# Reading a minibinder's interface with a phosphocarrier protein

A histidine sits in a loop at our binding site, beside helices that offer both hydrophobic and positively charged side chains. It belongs to the target, a phosphocarrier protein from Bacillota, and facing it is a minibinder of 91 residues. Every structure and binding outcome here is predicted by computer; none comes from an assay.

Target sequence: MKEEVFKVALETGLHARPAGILVKAAGAFKSRIELSAHGRTAPAKSIVGIMGLGAEKGDEVTVKAEGPDEEQAVKAMGAYLTGEKQ

Starting binder: MKKKQQTQQATRRIIELIRKLARILAKYDPEYGELFEAVVEEAPDDVQRVVQLLRKEIERFLRQRPPNLTQQEEQEIQQLLQEAEEAVRQQ

Folding the sequences together gives this model.
Amino acid sequence: MKEEVFKVALETGLHARPAGILVKAAGAFKSRIELSAHGRTAPAKSIVGIMGLGAEKGDEVTVKAEGPDEEQAVKAMGAYLTGEKQ
Amino acid sequence: MKKKQQTQQATRRIIELIRKLARILAKYDPEYGELFEAVVEEAPDDVQRVVQLLRKEIERFLRQRPPNLTQQEEQEIQQLLQEAEEAVRQQ
Repeated sequence: MKEEVFKVALETGLHARPAGILVKAAGAFKSRIELSAHGRTAPAKSIVGIMGLGAEKGDEVTVKAEGPDEEQAVKAMGAYLTGEKQ
Repeated sequence: MKKKQQTQQATRRIIELIRKLARILAKYDPEYGELFEAVVEEAPDDVQRVVQLLRKEIERFLRQRPPNLTQQEEQEIQQLLQEAEEAVRQQ
């Protein structure tokens, strides 16, 4: 299992396009991926769950991944949250 | 058992309204249409929270307003959203 905390750099937070992009990217990984913010936890592959975290710019989001590609999954989710990728 | 049946009918109505919203939004922003379709496909348990989240997304869409969005379609979007909110209250 891999776990890391990222600070959200997305201007809109995890709403609309960034949420959809993150969920789609999570689908490329075999690992089970969860994001947590504000005392809520959601599967990275759940669009309703991710939007419902209420993660805004400047918030901390914990990414947990467990599986054969868990390190790559955590890094990929972090890249989206911090605005390093699209 | 009437309560369970009424809840299932309300959920089905809300999904229909979200699908209509998705089709309208897809004309102007295909990724918004895909987002709303993904919500429908997920079949969420908490439809009240879903409607609240989608209202916020629609407000963001309308603030960024595509130049070709007609007044008729803007009114239709707002009416569909109001109907979804009403269906939530009738659960």

In the starting model, binder D29 and E31 form salt bridges with target R17. Along the binder's second helix, L35 and V39 cover target A16, I47 and V48, while E42 hydrogen-bonds to target S46 and the backbone of target I47 and V48. On its third helix, L53 rests against target M51 and G52, and E57 and R60 meet that histidine, target H15.

Each mutant is made from the best design so far, the incumbent, and compared with it. Residues belong to the binder unless marked as the target's.

## The second helix and the hydrophobic patch

Q: Relative to the starting design, would Y32→F, A38→V and E42→K be expected to raise or lower binding?

A: Lower it greatly, most likely. No reliable bound arrangement emerges. Y32 and A38 only graze the target, whereas E42 anchors at target S46 and the adjoining backbone. Lysine cannot accept hydrogen bonds as a carboxylate does, which makes it a suspect, though the substitutions come together.

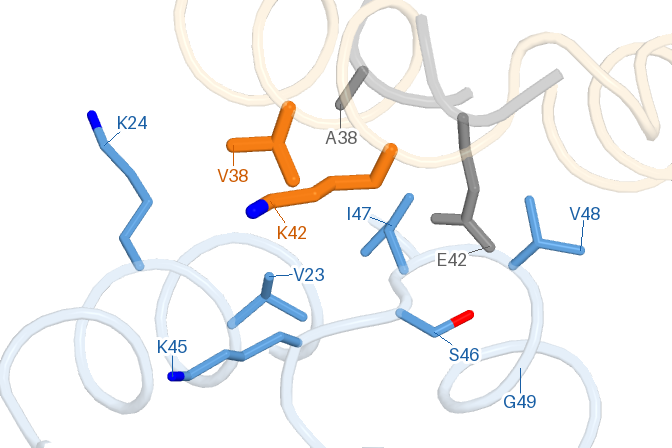
E42→K and A38→V near target S46, I47 and V48, with old side chains gray, new ones orange and target residues blue. Here and below, any dashes link polar atoms that lie close in one sampled model; the text goes by what most predictions agree on, which may be fewer bonds.

Q: Does the binder bind better with D29→A, A38→S and V39→F?

A: No, far worse, by prediction, and its placement becomes uncertain. Alanine cannot keep the loop's salt bridge to target R17, and phenylalanine may be too bulky where valine fits against target I47 and V48.

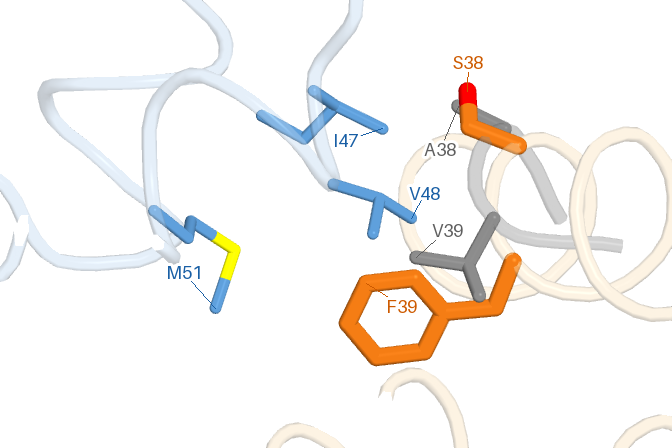
V39→F and A38→S beside target I47, V48 and M51.

Q: Do Y32→L and L53→V weaken or strengthen binding?

A: Neither; predicted binding is steady, and the incumbent stays. Position 32 still only brushes target A16. Valine at 53 gives up target G52 but keeps target M51, suggesting that a somewhat shorter hydrophobic side chain suffices.

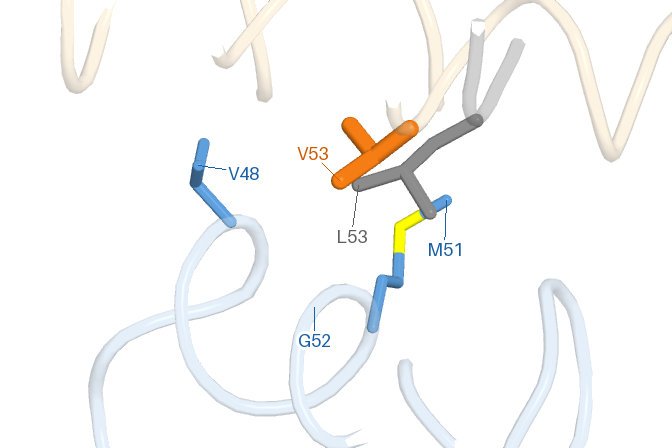
L53→V beside target V48, M51 and G52.

Q: Is the mutant with D29→N, E42→L and R49→L worse at binding than the incumbent?

A: Yes, much worse in the calculation, which finds no convincing complex. The acids facing target R17 and S46 both go, as does the arginine that hydrogen-bonds to the backbone of target G52. Any relief of repulsion between R49 and target R40 apparently fails to compensate.

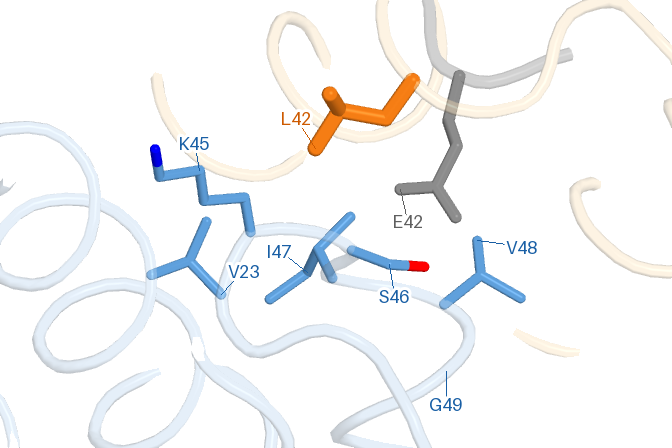
E42→L near target S46, I47 and V48.

## The third helix at target M51 and H15

Q: Might the L53→W mutant be expected to bind more poorly?

A: Yes, poorer binding is expected. Leucine lies against target M51 and G52; with tryptophan, the binder cannot be placed reliably. The large ring probably needs more room than this spot offers.

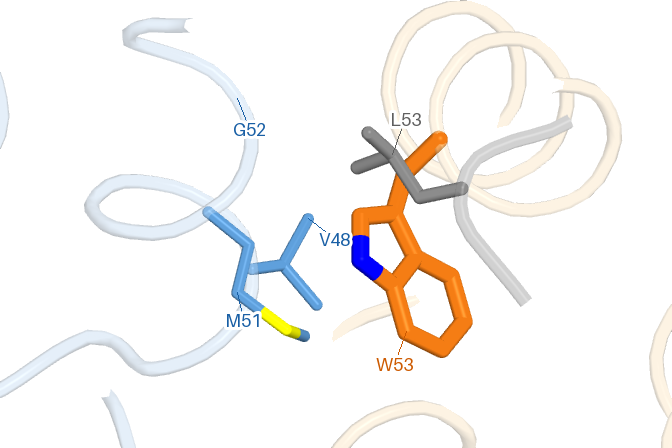
L53→W with target V48, M51 and G52.

Q: Would L53→A be expected to raise or lower binding?

A: Lower it, most likely. Alanine still touches target M51 but loses target G52, and R60 loses its hydrogen bond to target H15. Valine also leaves target G52, without evident cost, so the likelier lesson is that position 53 needs moderate hydrophobic bulk.

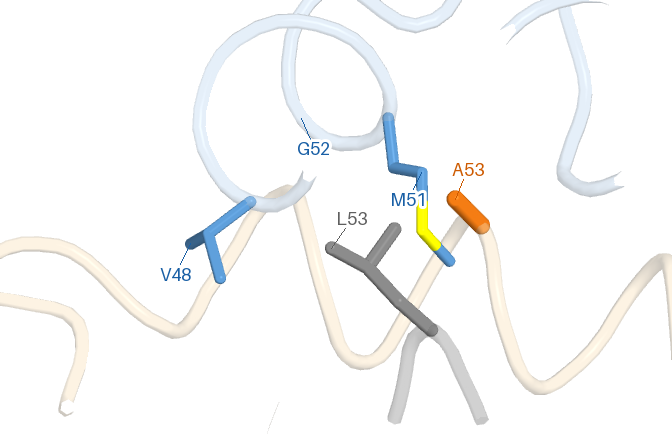
L53→A facing target V48, M51 and G52.

Q: Does the binder bind better with E57→S and R60→H?

A: Yes, far better, by prediction, and both substitutions are carried forward. Glutamate lies across target H15, A16 and M51 and hydrogen-bonds to the backbone of target A16; serine simply bonds to the backbone of target H15. Histidine at 60 loses arginine's hydrogen bond but nestles against target T12 as well as H15. Compact side chains may suit this loop better, although neither substitution can be credited alone.

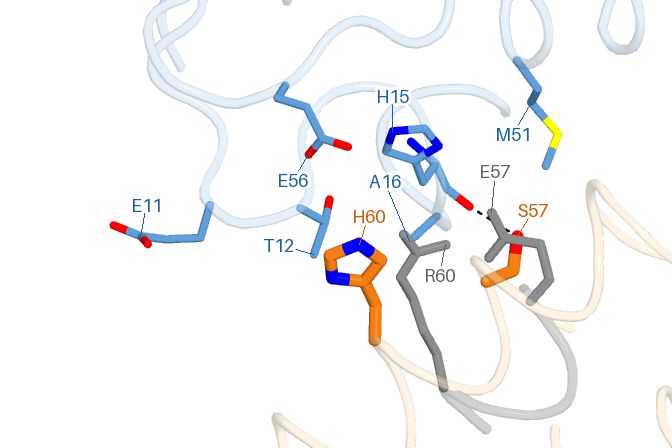
E57→S and R60→H around target T12, H15, A16 and M51.

Q: Do D29→E and S57→N weaken or strengthen binding?

A: They weaken predicted binding sharply, leaving no dependable model of the complex. Each keeps its residue's general character but adds length. The salt bridge to target R17, the hydrogen bond to the backbone of target H15, or both may depend on exact reach.

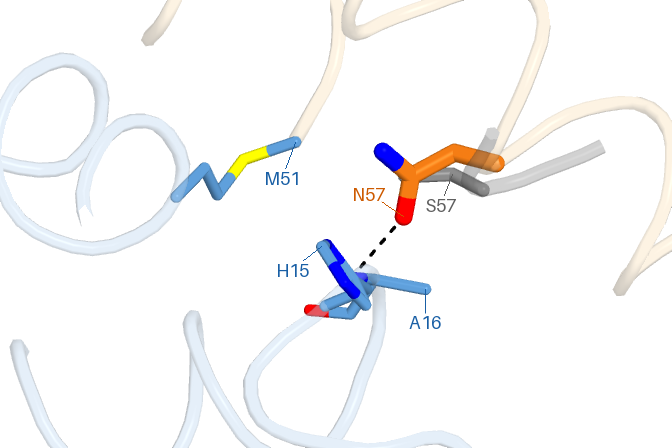
S57→N beside target H15, A16 and M51.

Q: Is the mutant with D29→V, A43→W and S57→H worse at binding than the incumbent?

A: Yes, it is computed to be far worse, with no clear way of docking. Valine removes the charge facing target R17, tryptophan enlarges a loop residue that only skims target V48, and histidine puts a ring where serine meets the target's backbone. Any of these could contribute.

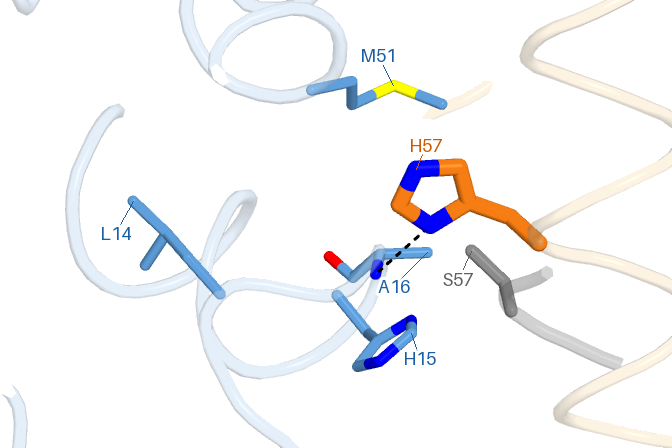
S57→H near target L14, H15, A16 and M51.

## The polar rim and the surface around target I47

Q: Might the mutant with E31→D, E42→R and A43→Q be expected to bind more poorly?

A: Yes, much poorer binding is expected, and the new contacts are too uncertain to read. The acid facing target R17 shortens and the loop residue near target V48 grows. Arginine at 42 also reverses the charge, plausibly a poor match for the backbone NH groups of target I47 and V48.

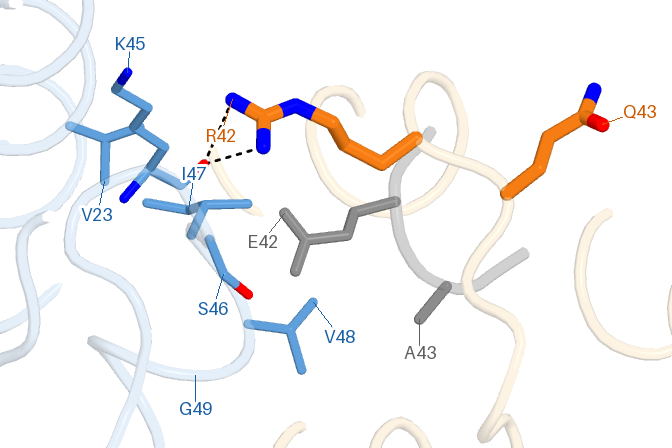
E42→R and A43→Q near target K45, S46, I47 and V48.

Q: Relative to the incumbent, would K56→G be expected to raise or lower binding?

A: Lower it, most likely. Lysine leans on target H15, while glycine makes no lasting contact. Glycine also tends to loosen helices, so both lost packing and a less stable third helix may matter.

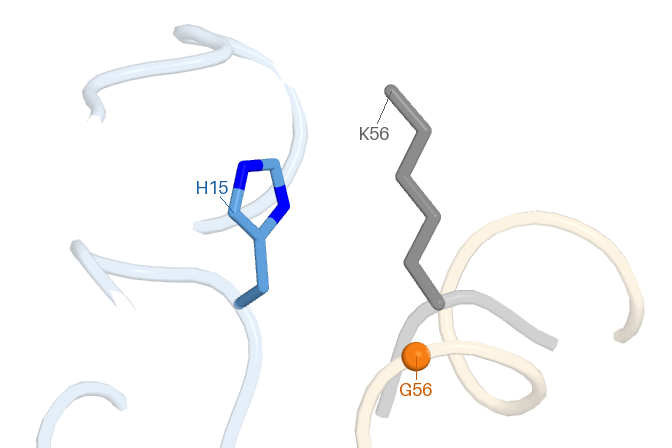
K56→G beside target H15.

Q: Does the binder bind better with V39→L?

A: No, about the same in the model, so valine stays. Leucine reaches beyond target I47 to V48 and M51, while E31 trades contact with target I21 for a salt bridge to target K24. Broader contact does not guarantee a gain.

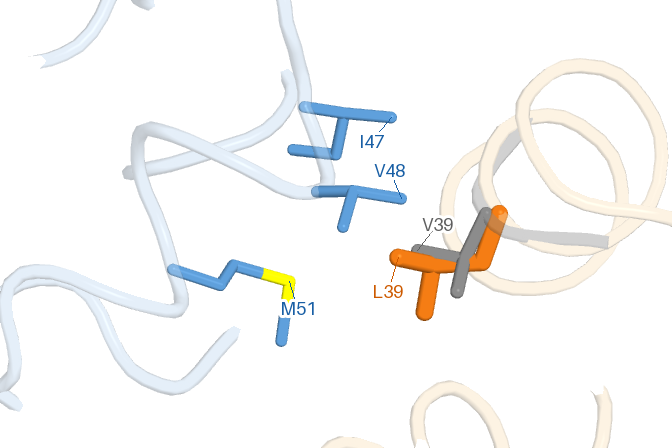
V39→L against target I47, V48 and M51.

Q: Do E42→P, R49→V and L54→I weaken or strengthen binding?

A: They weaken it greatly, according to a prediction that settles on no trustworthy complex. R49 and L54 hardly reach the target in the incumbent. Suspicion therefore falls on proline, which removes the carboxylate facing target S46 and may distort the end of the second helix.

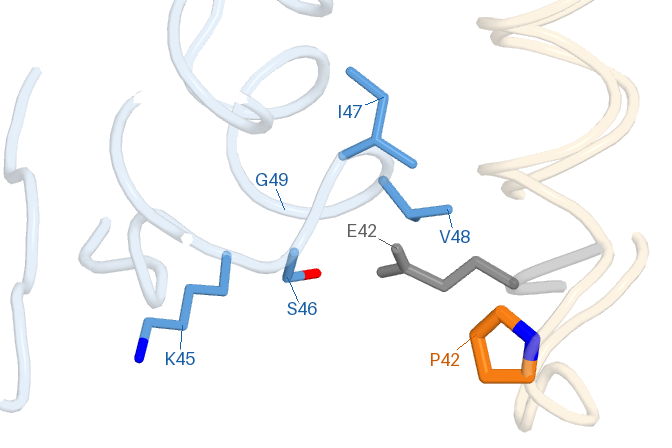
E42→P next to target S46, I47 and V48.

Q: Is the mutant with D29→V, E34→M and E42→I worse at binding than the incumbent?

A: Yes, far worse as modelled, and the binder shifts on the target. Valine touches target R17 without a salt bridge, and isoleucine touches target V48 without glutamate's hydrogen bonds. Methionine exchanges a salt bridge to target K24 for packing against target G20, V23, K24 and I47, while L35 leaves target A16 and I47. The new packing apparently cannot repay these losses.

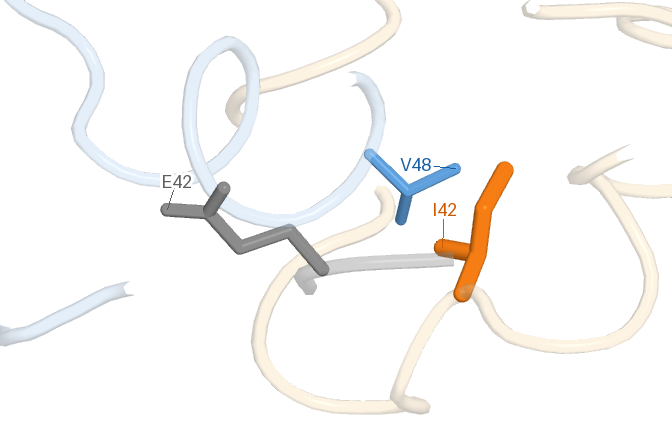
E42→I beside target V48, with the old binder superimposed on the new pose.

## Along the target helix from A16 to K24

Q: Might the E31→P mutant be expected to bind more poorly?

A: No; predicted binding is similar, and the incumbent stays. Proline still lies against target R17 but loses the salt bridge and the contact with target I21. That bridge seems dispensable, perhaps because D29 pairs with the same arginine, and proline is often tolerated near the start of a helix.

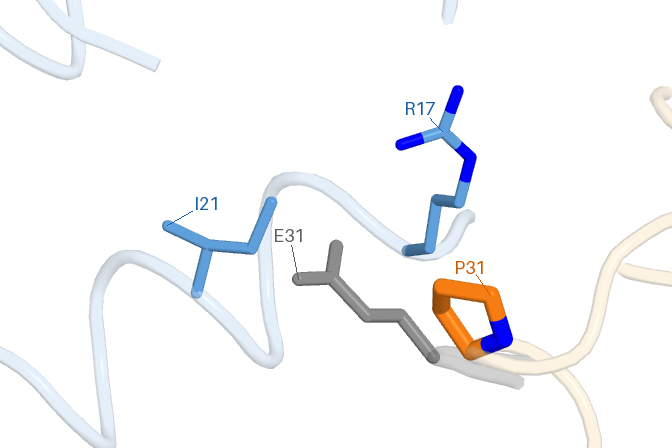
E31→P near target R17 and I21.

Q: Would A38→M be expected to raise or lower binding?

A: Raise it, most likely, and this mutant becomes the incumbent. Alanine scarcely reaches target I47; methionine spreads over target G20, V23, K24 and I47. E31 also gains a salt bridge to target K24, and E34 settles against that lysine. The flexible hydrophobic chain probably fills space left open over the target's glycine.

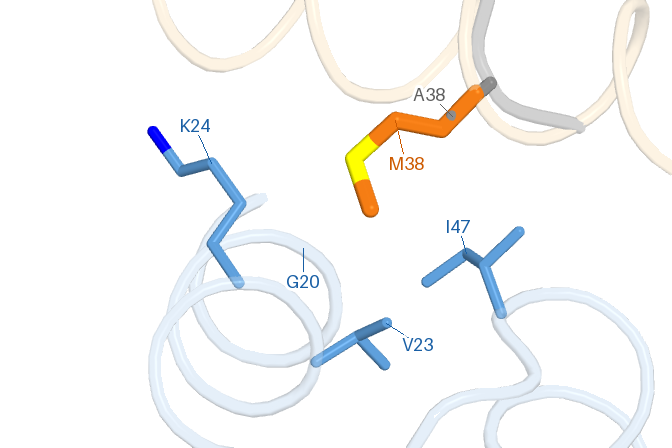
A38→M among target G20, V23, K24 and I47.

Q: With M38 in place, does the binder bind better with V39→L?

A: No, predicted binding is about the same, and valine is retained. Leucine now only grazes target I47 and V48, where valine sits against target I47. Other contacts rearrange, with no evident net benefit.

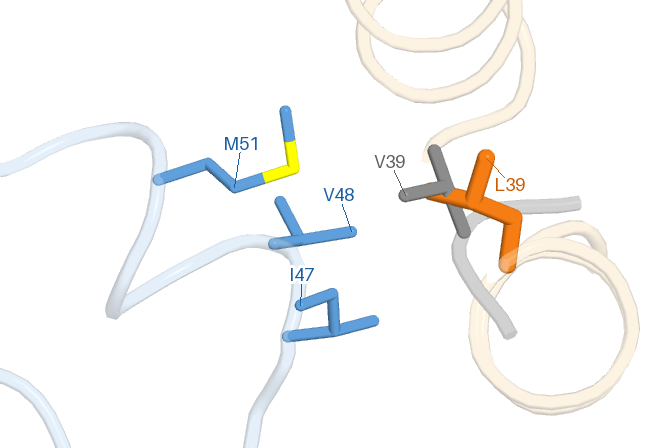
V39→L near target I47, V48 and M51.

Q: In this incumbent, does E31→P weaken or strengthen binding?

A: Neither; computed binding holds steady, and the substitution is not adopted. Proline keeps contact with target R17 and forgoes the salt bridge to target K24, while L35 slips off target M51. Again, the charge at 31 appears unnecessary.

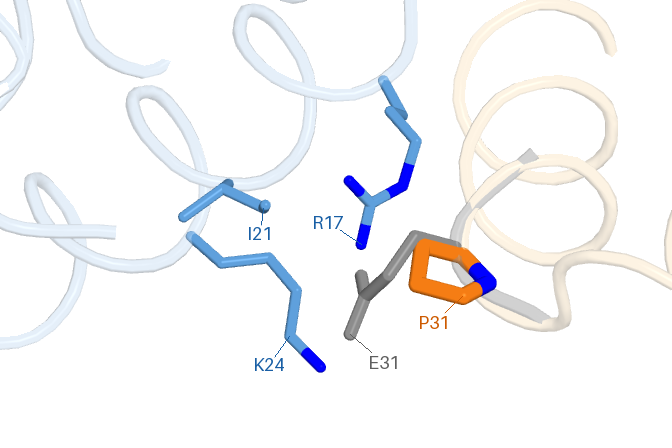
E31→P with target R17, I21 and K24.

Q: Is the mutant with E31→P, L35→A and Q64→N worse at binding than the incumbent?

A: No, it is predicted to be better, and all three substitutions are kept. Proline stays against target R17 without the bridge to target K24. Alanine at 35 retains target A16 but releases target I47 and M51, and loop position 64 has no stable contact before or after. Meanwhile F36 reaches target A16, and V39 and P44 reach target V48, though Y32, E34 and E42 each lose some packing. A smaller residue at 35 may let the helix reseat, but the contacts do not single out a cause.

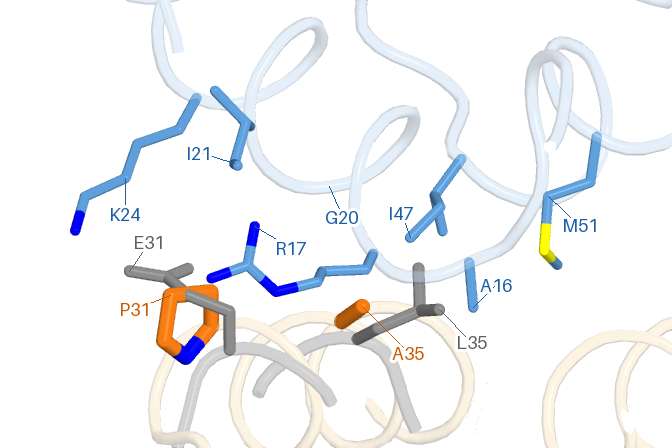
L35→A and E31→P near target A16, R17, I47 and M51.

## The whole interface

The best design overall carries E31→P, L35→A, A38→M, E57→S, R60→H and Q64→N. It is predicted to bind far better than the starting binder, with a confidently modelled interface.

Final binder: MKKKQQTQQATRRIIELIRKLARILAKYDPPYGEAFEMVVEEAPDDVQRVVQLLRKSIEHFLRNRPPNLTQQEEQEIQQLLQEAEEAVRQQ

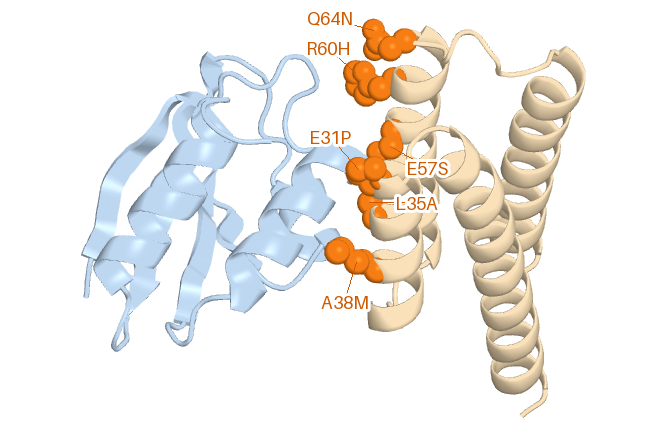
The final complex, with the target pale blue, the binder pale orange and the side chains that differ from the start as orange spheres.

What does this target want? The predictions favor aspartate at binder position 29, paired with target R17, and glutamate at 42, hydrogen-bonded to target S46 and the neighboring backbone. Every mutant altering either fares far worse, although neither is ever changed alone. E34 supplies a further salt bridge to target K24, while position 31 can do without charge.

Over the hydrophobic patch, they favor methionine at 38 to span target G20, V23, K24 and I47, and valine or leucine at 39 and 53. Alanine serves at 35 in company with P31 and N64. Around target H15, they favor a small, polar serine at 57 together with histidine at 60, and lysine kept at 56.

They argue against tryptophan or alanine at 53 and glycine at 56. With less certainty, because those substitutions come in groups, they also discourage enlarging S57, putting an aromatic ring at 39, and trading the acids at 29 and 42 for hydrophobic side chains or, at 42, a positive charge.